The starting design is a 73-residue helical minibinder, and its target is protein-L-isoaspartate O-methyltransferase.

Target sequence: MTIDYSHAREMMVEQQVRPWDVLDLRVLDVLARLPREAFVAESHKALAYADIELPLGHGQKMMKPVVEGRMLQALDLQPGDEVLEIGTGSGFISACLGELAREVLSLEIQPELAERARANLDAAKLGSNVRIEVADALQWQTQRHFDAICITGAVDTVPAHILKWLRPGGRLFVIQGRSPVMEAALIKADGSVQSLFETDIDYLLGAAPAPQFQL

Starting design: YRRIFETKQQMVDLGDDAEKAGLDDLAEEAIDVASKVHEKLVNSGNLSDAEKAQLLSELKKSLREIREKFRAQ

In silico complex, binder last:
Amino acid sequence: MTIDYSHAREMMVEQQVRPWDVLDLRVLDVLARLPREAFVAESHKALAYADIELPLGHGQKMMKPVVEGRMLQALDLQPGDEVLEIGTGSGFISACLGELAREVLSLEIQPELAERARANLDAAKLGSNVRIEVADALQWQTQRHFDAICITGAVDTVPAHILKWLRPGGRLFVIQGRSPVMEAALIKADGSVQSLFETDIDYLLGAAPAPQFQL
Amino acid sequence: YRRIFETKQQMVDLGDDAEKAGLDDLAEEAIDVASKVHEKLVNSGNLSDAEKAQLLSELKKSLREIREKFRAQ
């Protein structure tokens, strides 16, 4: 079976992403150019442009294209921006960030996913400005500050130490709260919060709320 | 159309469950079904209401059949 990835990619942008209020031409251009299928396991490449979450292994999933588009737009990246991504996953968002910003540091807790993401980027000849580090973002420490931070898995609440990594004028995209109705939000360095939309995605490892116990 | 999207997600999830259980043939079957449905939606552009309803019905039937094979293991 021969898959026309260029056609499927065009249809993803025109039928899924654009209609869900993604209007930023730079974000649309990146999604229309980058080969999403290069970041998808061979067994699932026919579904690379489908409006679903694809499994990555290790209990992880790629976000739906519409969520990725809304996240990239909300971040409002500038060519001079330095970006932190938490949750490298397949490396697809890392590649998108690299096209939109000056420099990307991407943290991935699973060594096998980090290795695969680097391989995916290299094979696609993308991400020369992307560095992937194996780390648990909940425990990781840095003296760096970033213009933008995106968290690609849900959290109950954003850990305070991550917010401190924002530069003045910086912003953080997060999906926060409790399943099944979580808040996608943009949090600014001044503490203001802009609610964007509601969704439901898997939690970042270690960031789920504690289970409620009834005795 | 929301139903087709939801049922496609259920099929992909079932394929992932089958793969974790070591049932590679069943996992491949689930993914092939989901892939063919997606391809038809992309390539056809504007399916009639009857064509979409038939596609959903076939997808739901396949989902049931694969679930039963999975449970029989």

Two binder helices meet the target. On the first, Phe5 and Lys8 engage target Asp51, Gln9 hydrogen-bonds to the backbone of target Glu53, Val12 and Asp16 rest against target Pro55, and Asp13 forms a salt bridge with target Lys61. On the second, Ile31, Ala34, His38 and Val42 run past the target's His44, Leu47, Ala50 and Met11.

All structures and binding effects here are computed, not measured. Each round makes one or more replacements in the incumbent, the best design so far.

Where does the p.Tyr1Ser variant land relative to the starting design?

Above it in predicted binding, so it becomes the incumbent. Neither tyrosine nor serine at the binder's N-terminal tip keeps a steady hold on the target, so contacts do not explain the gain.

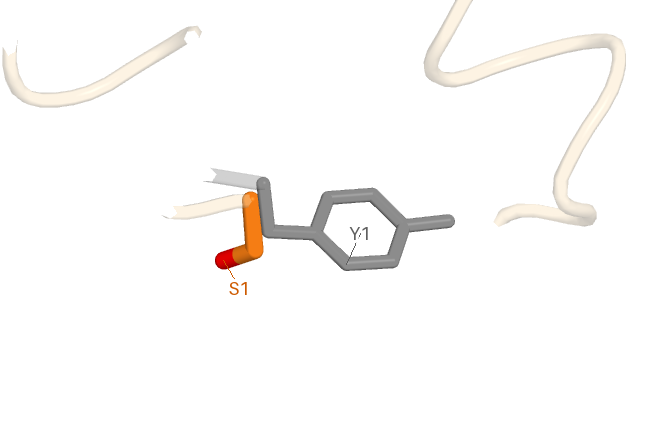
The site of p.Tyr1Ser, with the old side chain gray and the new one orange; target residues, blue in close-ups, are too distant to appear. Here and below, any dashes link polar atoms that lie close in one sampled model; the description keeps to bonds found in a majority of the models.

Is p.Lys8Trp + p.His38Phe predicted to bind more tightly or more loosely than the incumbent?

Far more loosely, and the pair is dropped. In the incumbent, Lys8 grazes target Ala50 and Ile52, while His38 lies against target Leu47 and Ala50. The variant cannot be placed reliably. Two bulky rings may crowd this stretch, but the round cannot separate their effects.

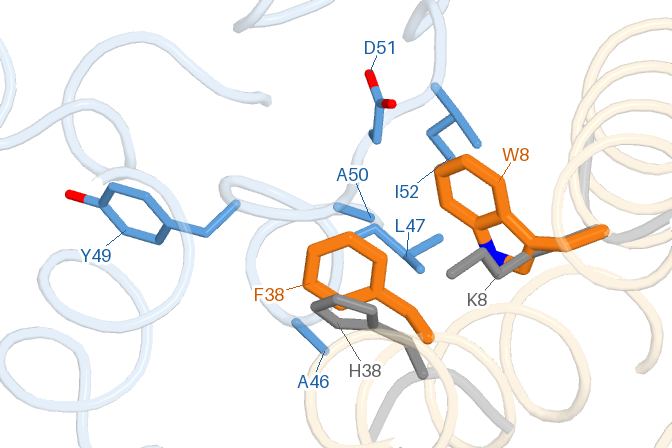
The p.Lys8Trp + p.His38Phe variant laid onto the incumbent's pose, near target Leu47, Ala50, Asp51 and Ile52.

What does p.Phe5Met do to affinity?

Predicted affinity increases, and Met5 is carried forward. Phenylalanine on the binder's first helix only brushes target Asp51 and Ile52, whereas methionine settles against Asp51. A flexible chain probably follows this target loop more easily than a rigid ring.

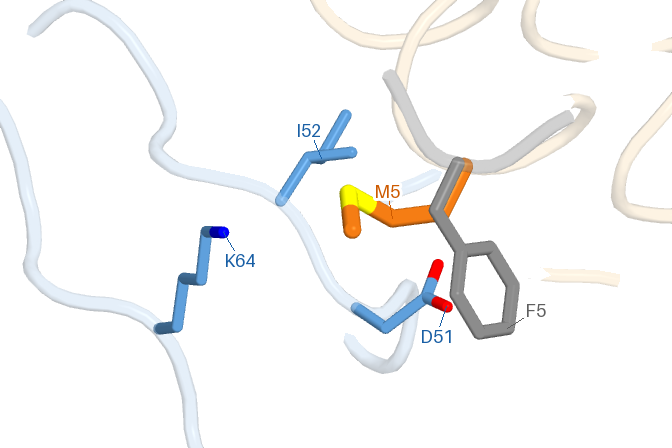
Replacement p.Phe5Met beside target Asp51, Ile52 and Lys64.

Where does p.Asp16Tyr stand against the incumbent?

Far below it in the prediction, so Asp16 stays. Both side chains reach target Pro55 from the first helix, but the second helix's contacts change. Binder His38 loses target Leu47, which binder Ile31 picks up, and binder Val42 loses target Ala8 and a backbone hydrogen bond with target His7. The larger residue may shift the whole binder.

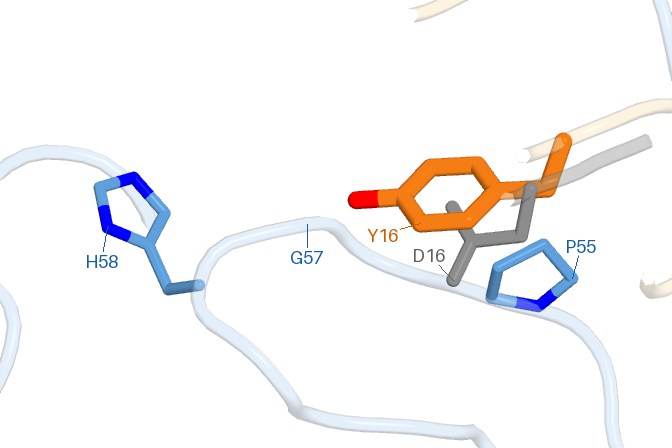
Replacement p.Asp16Tyr with target Pro55, Gly57 and His58.

Does p.Met5Gln tighten or loosen binding?

Neither; it is predicted to bind about as well, and Met5 remains. Glutamine trades methionine's packing against target Asp51 for light contact with Asp51 and Ile52. Both are unbranched and similar in length, suggesting that shape matters more than polarity here.

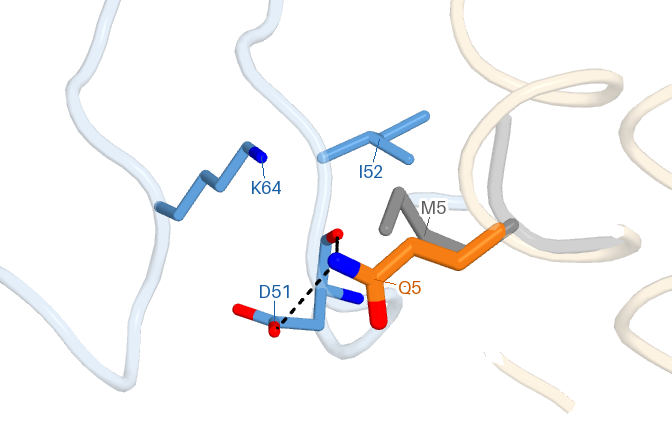
Replacement p.Met5Gln near target Asp51, Ile52 and Lys64.

How does p.Met5Tyr + p.Glu58Asp affect affinity?

Computed affinity falls sharply, and neither replacement is kept. Binder Tyr5 gives up target Asp51 and only skims target Ile52. Position 58, on the binder's third helix, has no lasting target contact in either form. The return of a ring at position 5 is the likelier cause, though it is not isolated.

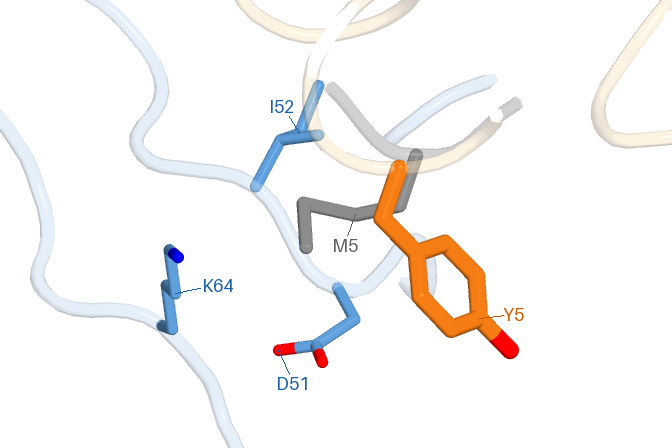
The p.Met5Tyr replacement with target Asp51, Ile52 and Lys64.

Where does p.Val12Leu rank beside the incumbent?

Far below it in modelled binding, so Val12 stays. Valine on the first helix fits against target Ile52 and Pro55, and leucine touches target Leu54 as well. An added contact need not mean a better fit: the longer side chain may prop the helix away from the target.

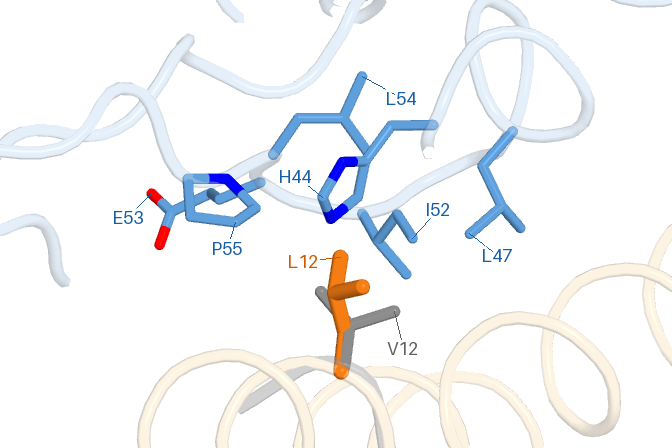
Replacement p.Val12Leu among target Leu47, Ile52, Leu54 and Pro55.

Would p.Asp16Leu hold the target more tightly or more loosely?

Much more loosely, by prediction, and it is set aside. Leucine still meets target Pro55, but binder His38 loses target Leu47, and binder Val42 loses target Ala8 and its hydrogen bond with target His7. Tyrosine brings the same losses, which suggests that this spot suits a small polar residue better than a larger, greasier one.

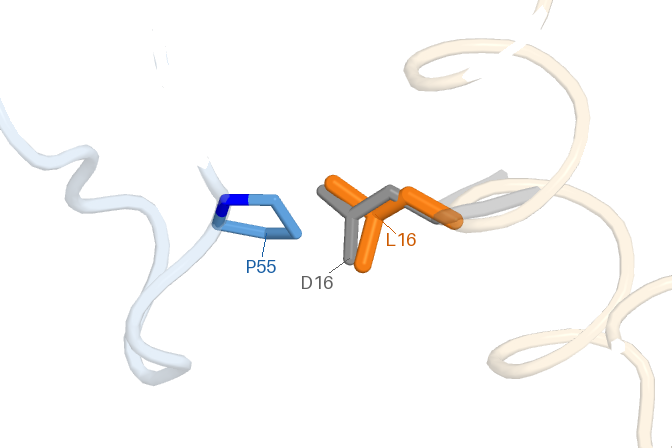
Replacement p.Asp16Leu next to target Pro55.

What is the effect of p.Ala34Met on affinity?

Predicted affinity drops steeply, so Ala34 is retained. Both residues touch target Leu47 from the second helix, but with methionine present, binder His38 loses its own contact with that leucine. The gap seems too narrow for a long side chain.

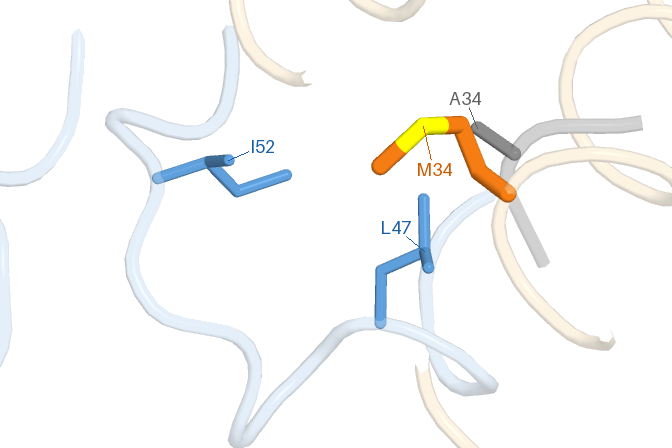
Replacement p.Ala34Met with target Leu47 and Ile52.

Where does p.Val42Trp land relative to the incumbent?

Below it in computed binding, and Val42 stays. Late in the second helix, valine nestles against target Ile3, His7 and Ala8 and makes a backbone hydrogen bond with His7. Tryptophan touches target His7, Ala8 and Met11 but loses Ile3 and that bond, perhaps because the large ring cannot sit as close.

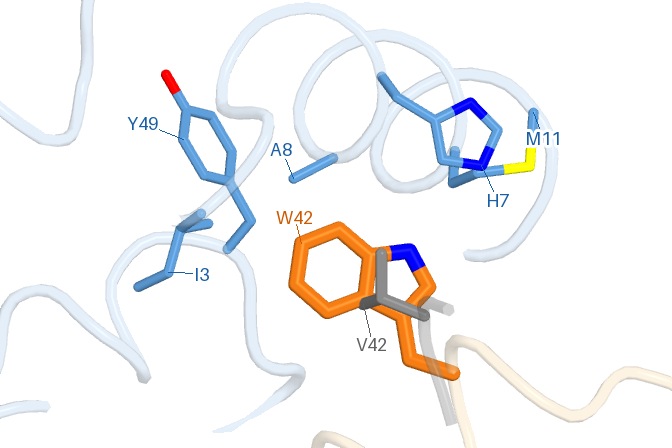
Replacement p.Val42Trp amid target Ile3, His7, Ala8 and Met11.

Is binding tighter or looser with p.Asp25Glu?

Neither, in the prediction, so the incumbent stands. This second-helix position has no stable target contact before or after, and the extra methylene leaves its charge unchanged.

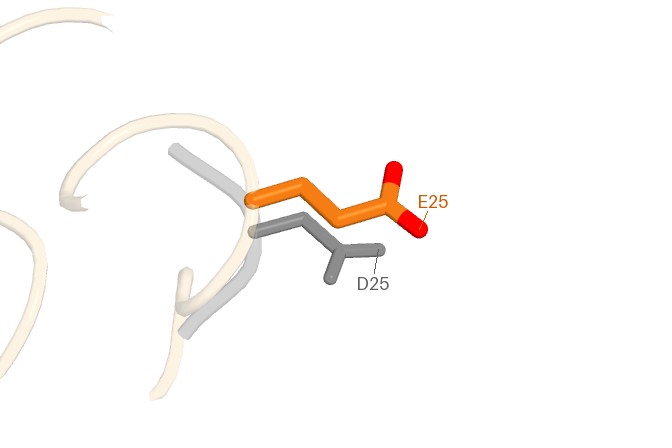
Replacement p.Asp25Glu, with no target residue near enough to draw.

Does p.Asn46Thr change affinity?

It has no discernible effect on predicted affinity and is not adopted. One small polar residue replaces another in a binder loop, and neither engages the target consistently.

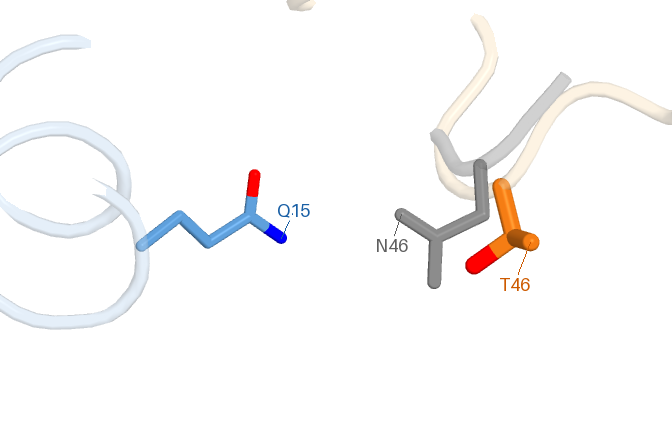
Replacement p.Asn46Thr with target Gln15.

How does p.Ala34Gly place against the incumbent?

Far below it in predicted binding, so alanine remains. Without the methyl group, position 34 hardly reaches target Leu47. Binder Ile31 gains that leucine as binder His38 loses it, and binder Val42 loses target Ala8 and the bond with target His7. Glycine may also loosen the helix. With methionine faring badly too, alanine appears to be the size that fits.

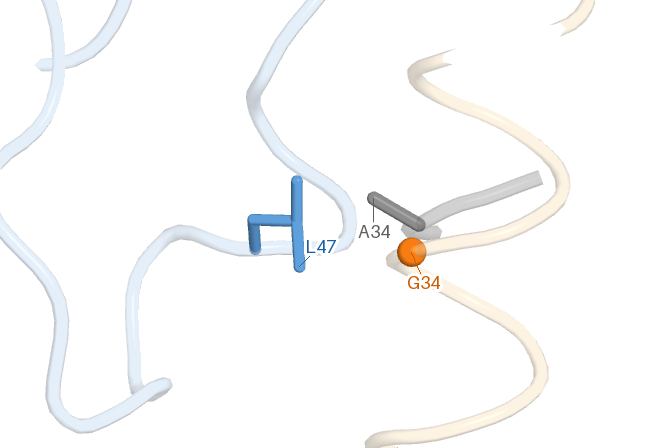
Replacement p.Ala34Gly facing target Leu47.

Does the p.Ile31Trp variant grip more tightly or more loosely?

Far more loosely, as modelled, and Ile31 is kept. Isoleucine on the second helix leans on target His44, and tryptophan adds target Ser43. Farther along, however, binder His38 loses target Leu47, and binder Val42 loses target Ala8 and its bond with target His7. Bulk at one end may tilt the helix out of position.

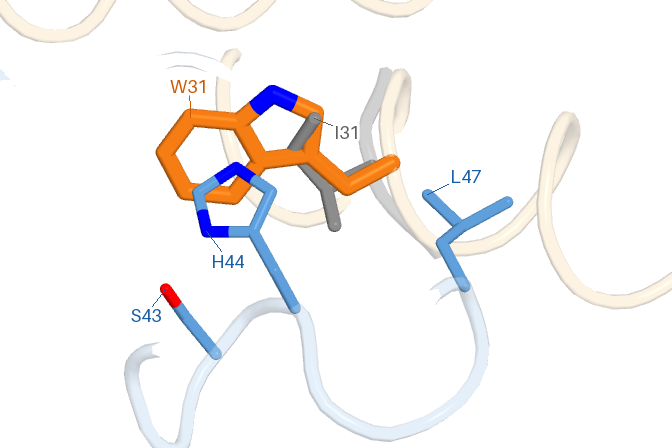
Replacement p.Ile31Trp beside target Ser43, His44 and Leu47.

What happens to affinity with p.Glu39Lys?

Computed affinity is about the same, so Glu39 stays. Lysine keeps this second-helix position's contact with target Ile3 and adds packing and a backbone hydrogen bond at target Met1. Chain ends are often mobile, which may be why these additions count for little.

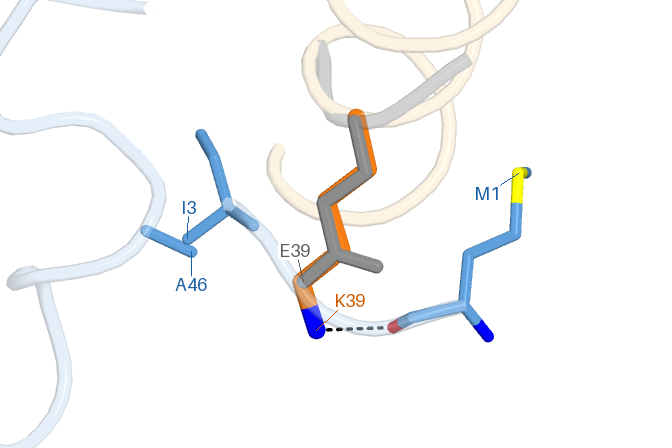
Replacement p.Glu39Lys near target Met1, Ile3 and Ala46.

Where does p.His38Leu come out relative to the incumbent?

Far below it in the prediction, and it is discarded. Histidine spans target Leu47 and Ala50, whereas the leucine variant has no dependable bound arrangement to inspect. Hydrophobicity alone is apparently not enough, and leucine's forked shape may fit poorly.

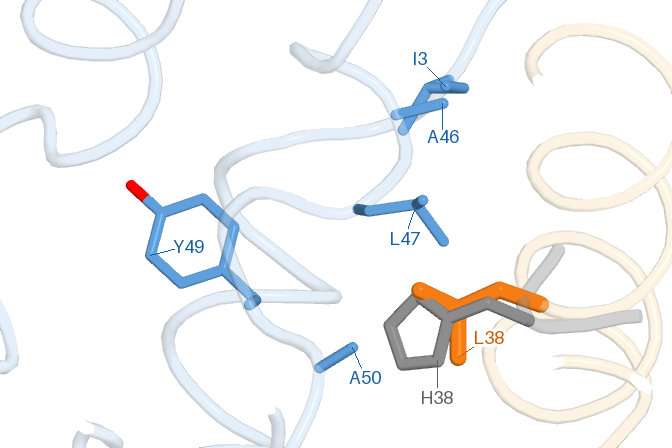
Replacement p.His38Leu with target Ala46, Leu47, Tyr49 and Ala50.

Would p.Gln9Phe make binding tighter or looser?

Predicted binding is much looser, so Gln9 remains. From the first helix, glutamine lies along target Ile52 and Glu53 and hydrogen-bonds to the latter's backbone. Phenylalanine's side chain cannot make that bond, a plausible cause, although the variant's placement is too uncertain to confirm it.

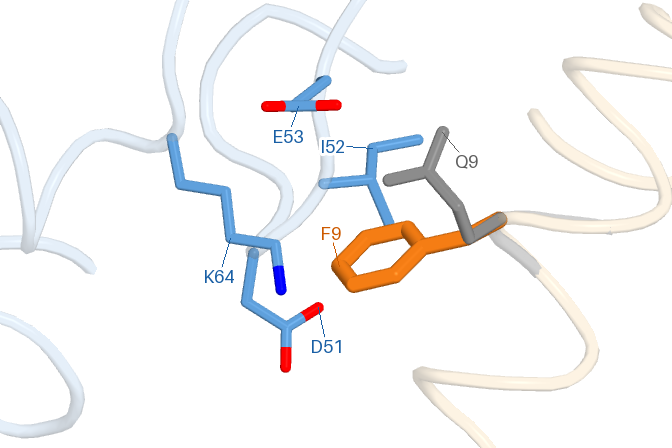
The p.Gln9Phe variant laid onto the incumbent's pose, near target Asp51, Ile52, Glu53 and Lys64.

How does affinity respond to p.Lys8Met + p.His38Met?

Predicted affinity increases, and both replacements are kept. Binder Met8 gives up lysine's salt bridge with target Asp51 and lightly touches target Leu47 and Ala50. Binder Met38 keeps histidine's contacts with those two residues and adds target Tyr49, while binder Met5 moves from target Asp51 to Ala50. Pliable, unbranched chains may mould to this nonpolar patch better than the rings or leucine tried earlier, but neither replacement can be credited alone.

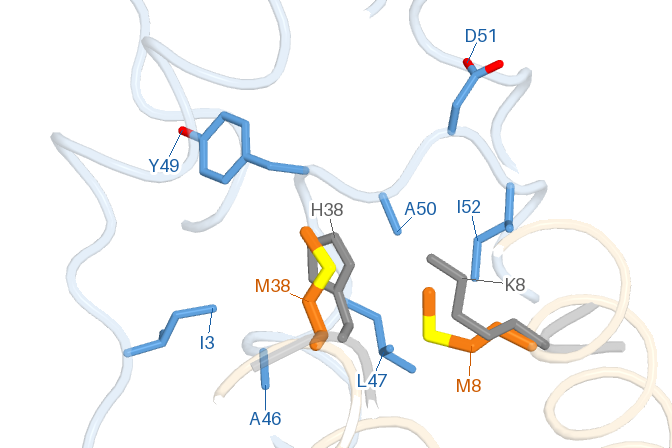
Replacements p.Lys8Met + p.His38Met around target Leu47, Tyr49, Ala50 and Asp51.

Which design is best overall?

The one carrying p.Tyr1Ser + p.Phe5Met + p.Lys8Met + p.His38Met. Its predicted binding is far better than the starting design's, and its interface is modelled with confidence.

Final design: SRRIMETMQQMVDLGDDAEKAGLDDLAEEAIDVASKVMEKLVNSGNLSDAEKAQLLSELKKSLREIREKFRAQ

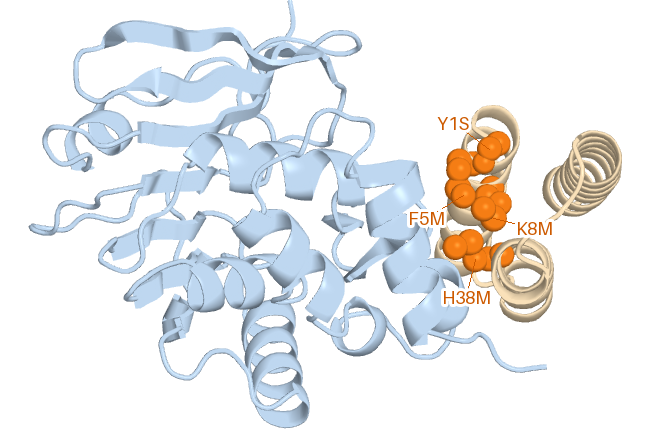
The whole final complex, with the target pale blue, the binder pale orange and side chains that differ from the start as orange spheres.

What does this target want from a binder?

On the binder's first helix, the predictions favor a flexible residue at position 5 beside target Ala50 and Ile52, glutamine at 9 to bond with the backbone of target Glu53, and compact valine at 12 and aspartate at 16 near target Pro55. Binder Asp13 keeps its salt bridge with target Lys61, though no round tests its worth.

On the second helix, they favor isoleucine at 31 against target His44, alanine at 34 against target Leu47, and valine at 42 against target Ile3, His7, Ala8 and Met11. Next door, binder Asn43 bonds to the backbone of target Thr2. Methionine at 38, paired with methionine at 8, suits the target's Leu47, Tyr49 and Ala50.

The predictions argue against aromatic rings at binder positions 5 and 9, extra bulk at 12, 16, 31, 34 and 42, glycine at 34, and leucine at 38. They appear to reward side chains that let both helices sit closely, more than those that merely reach another target residue.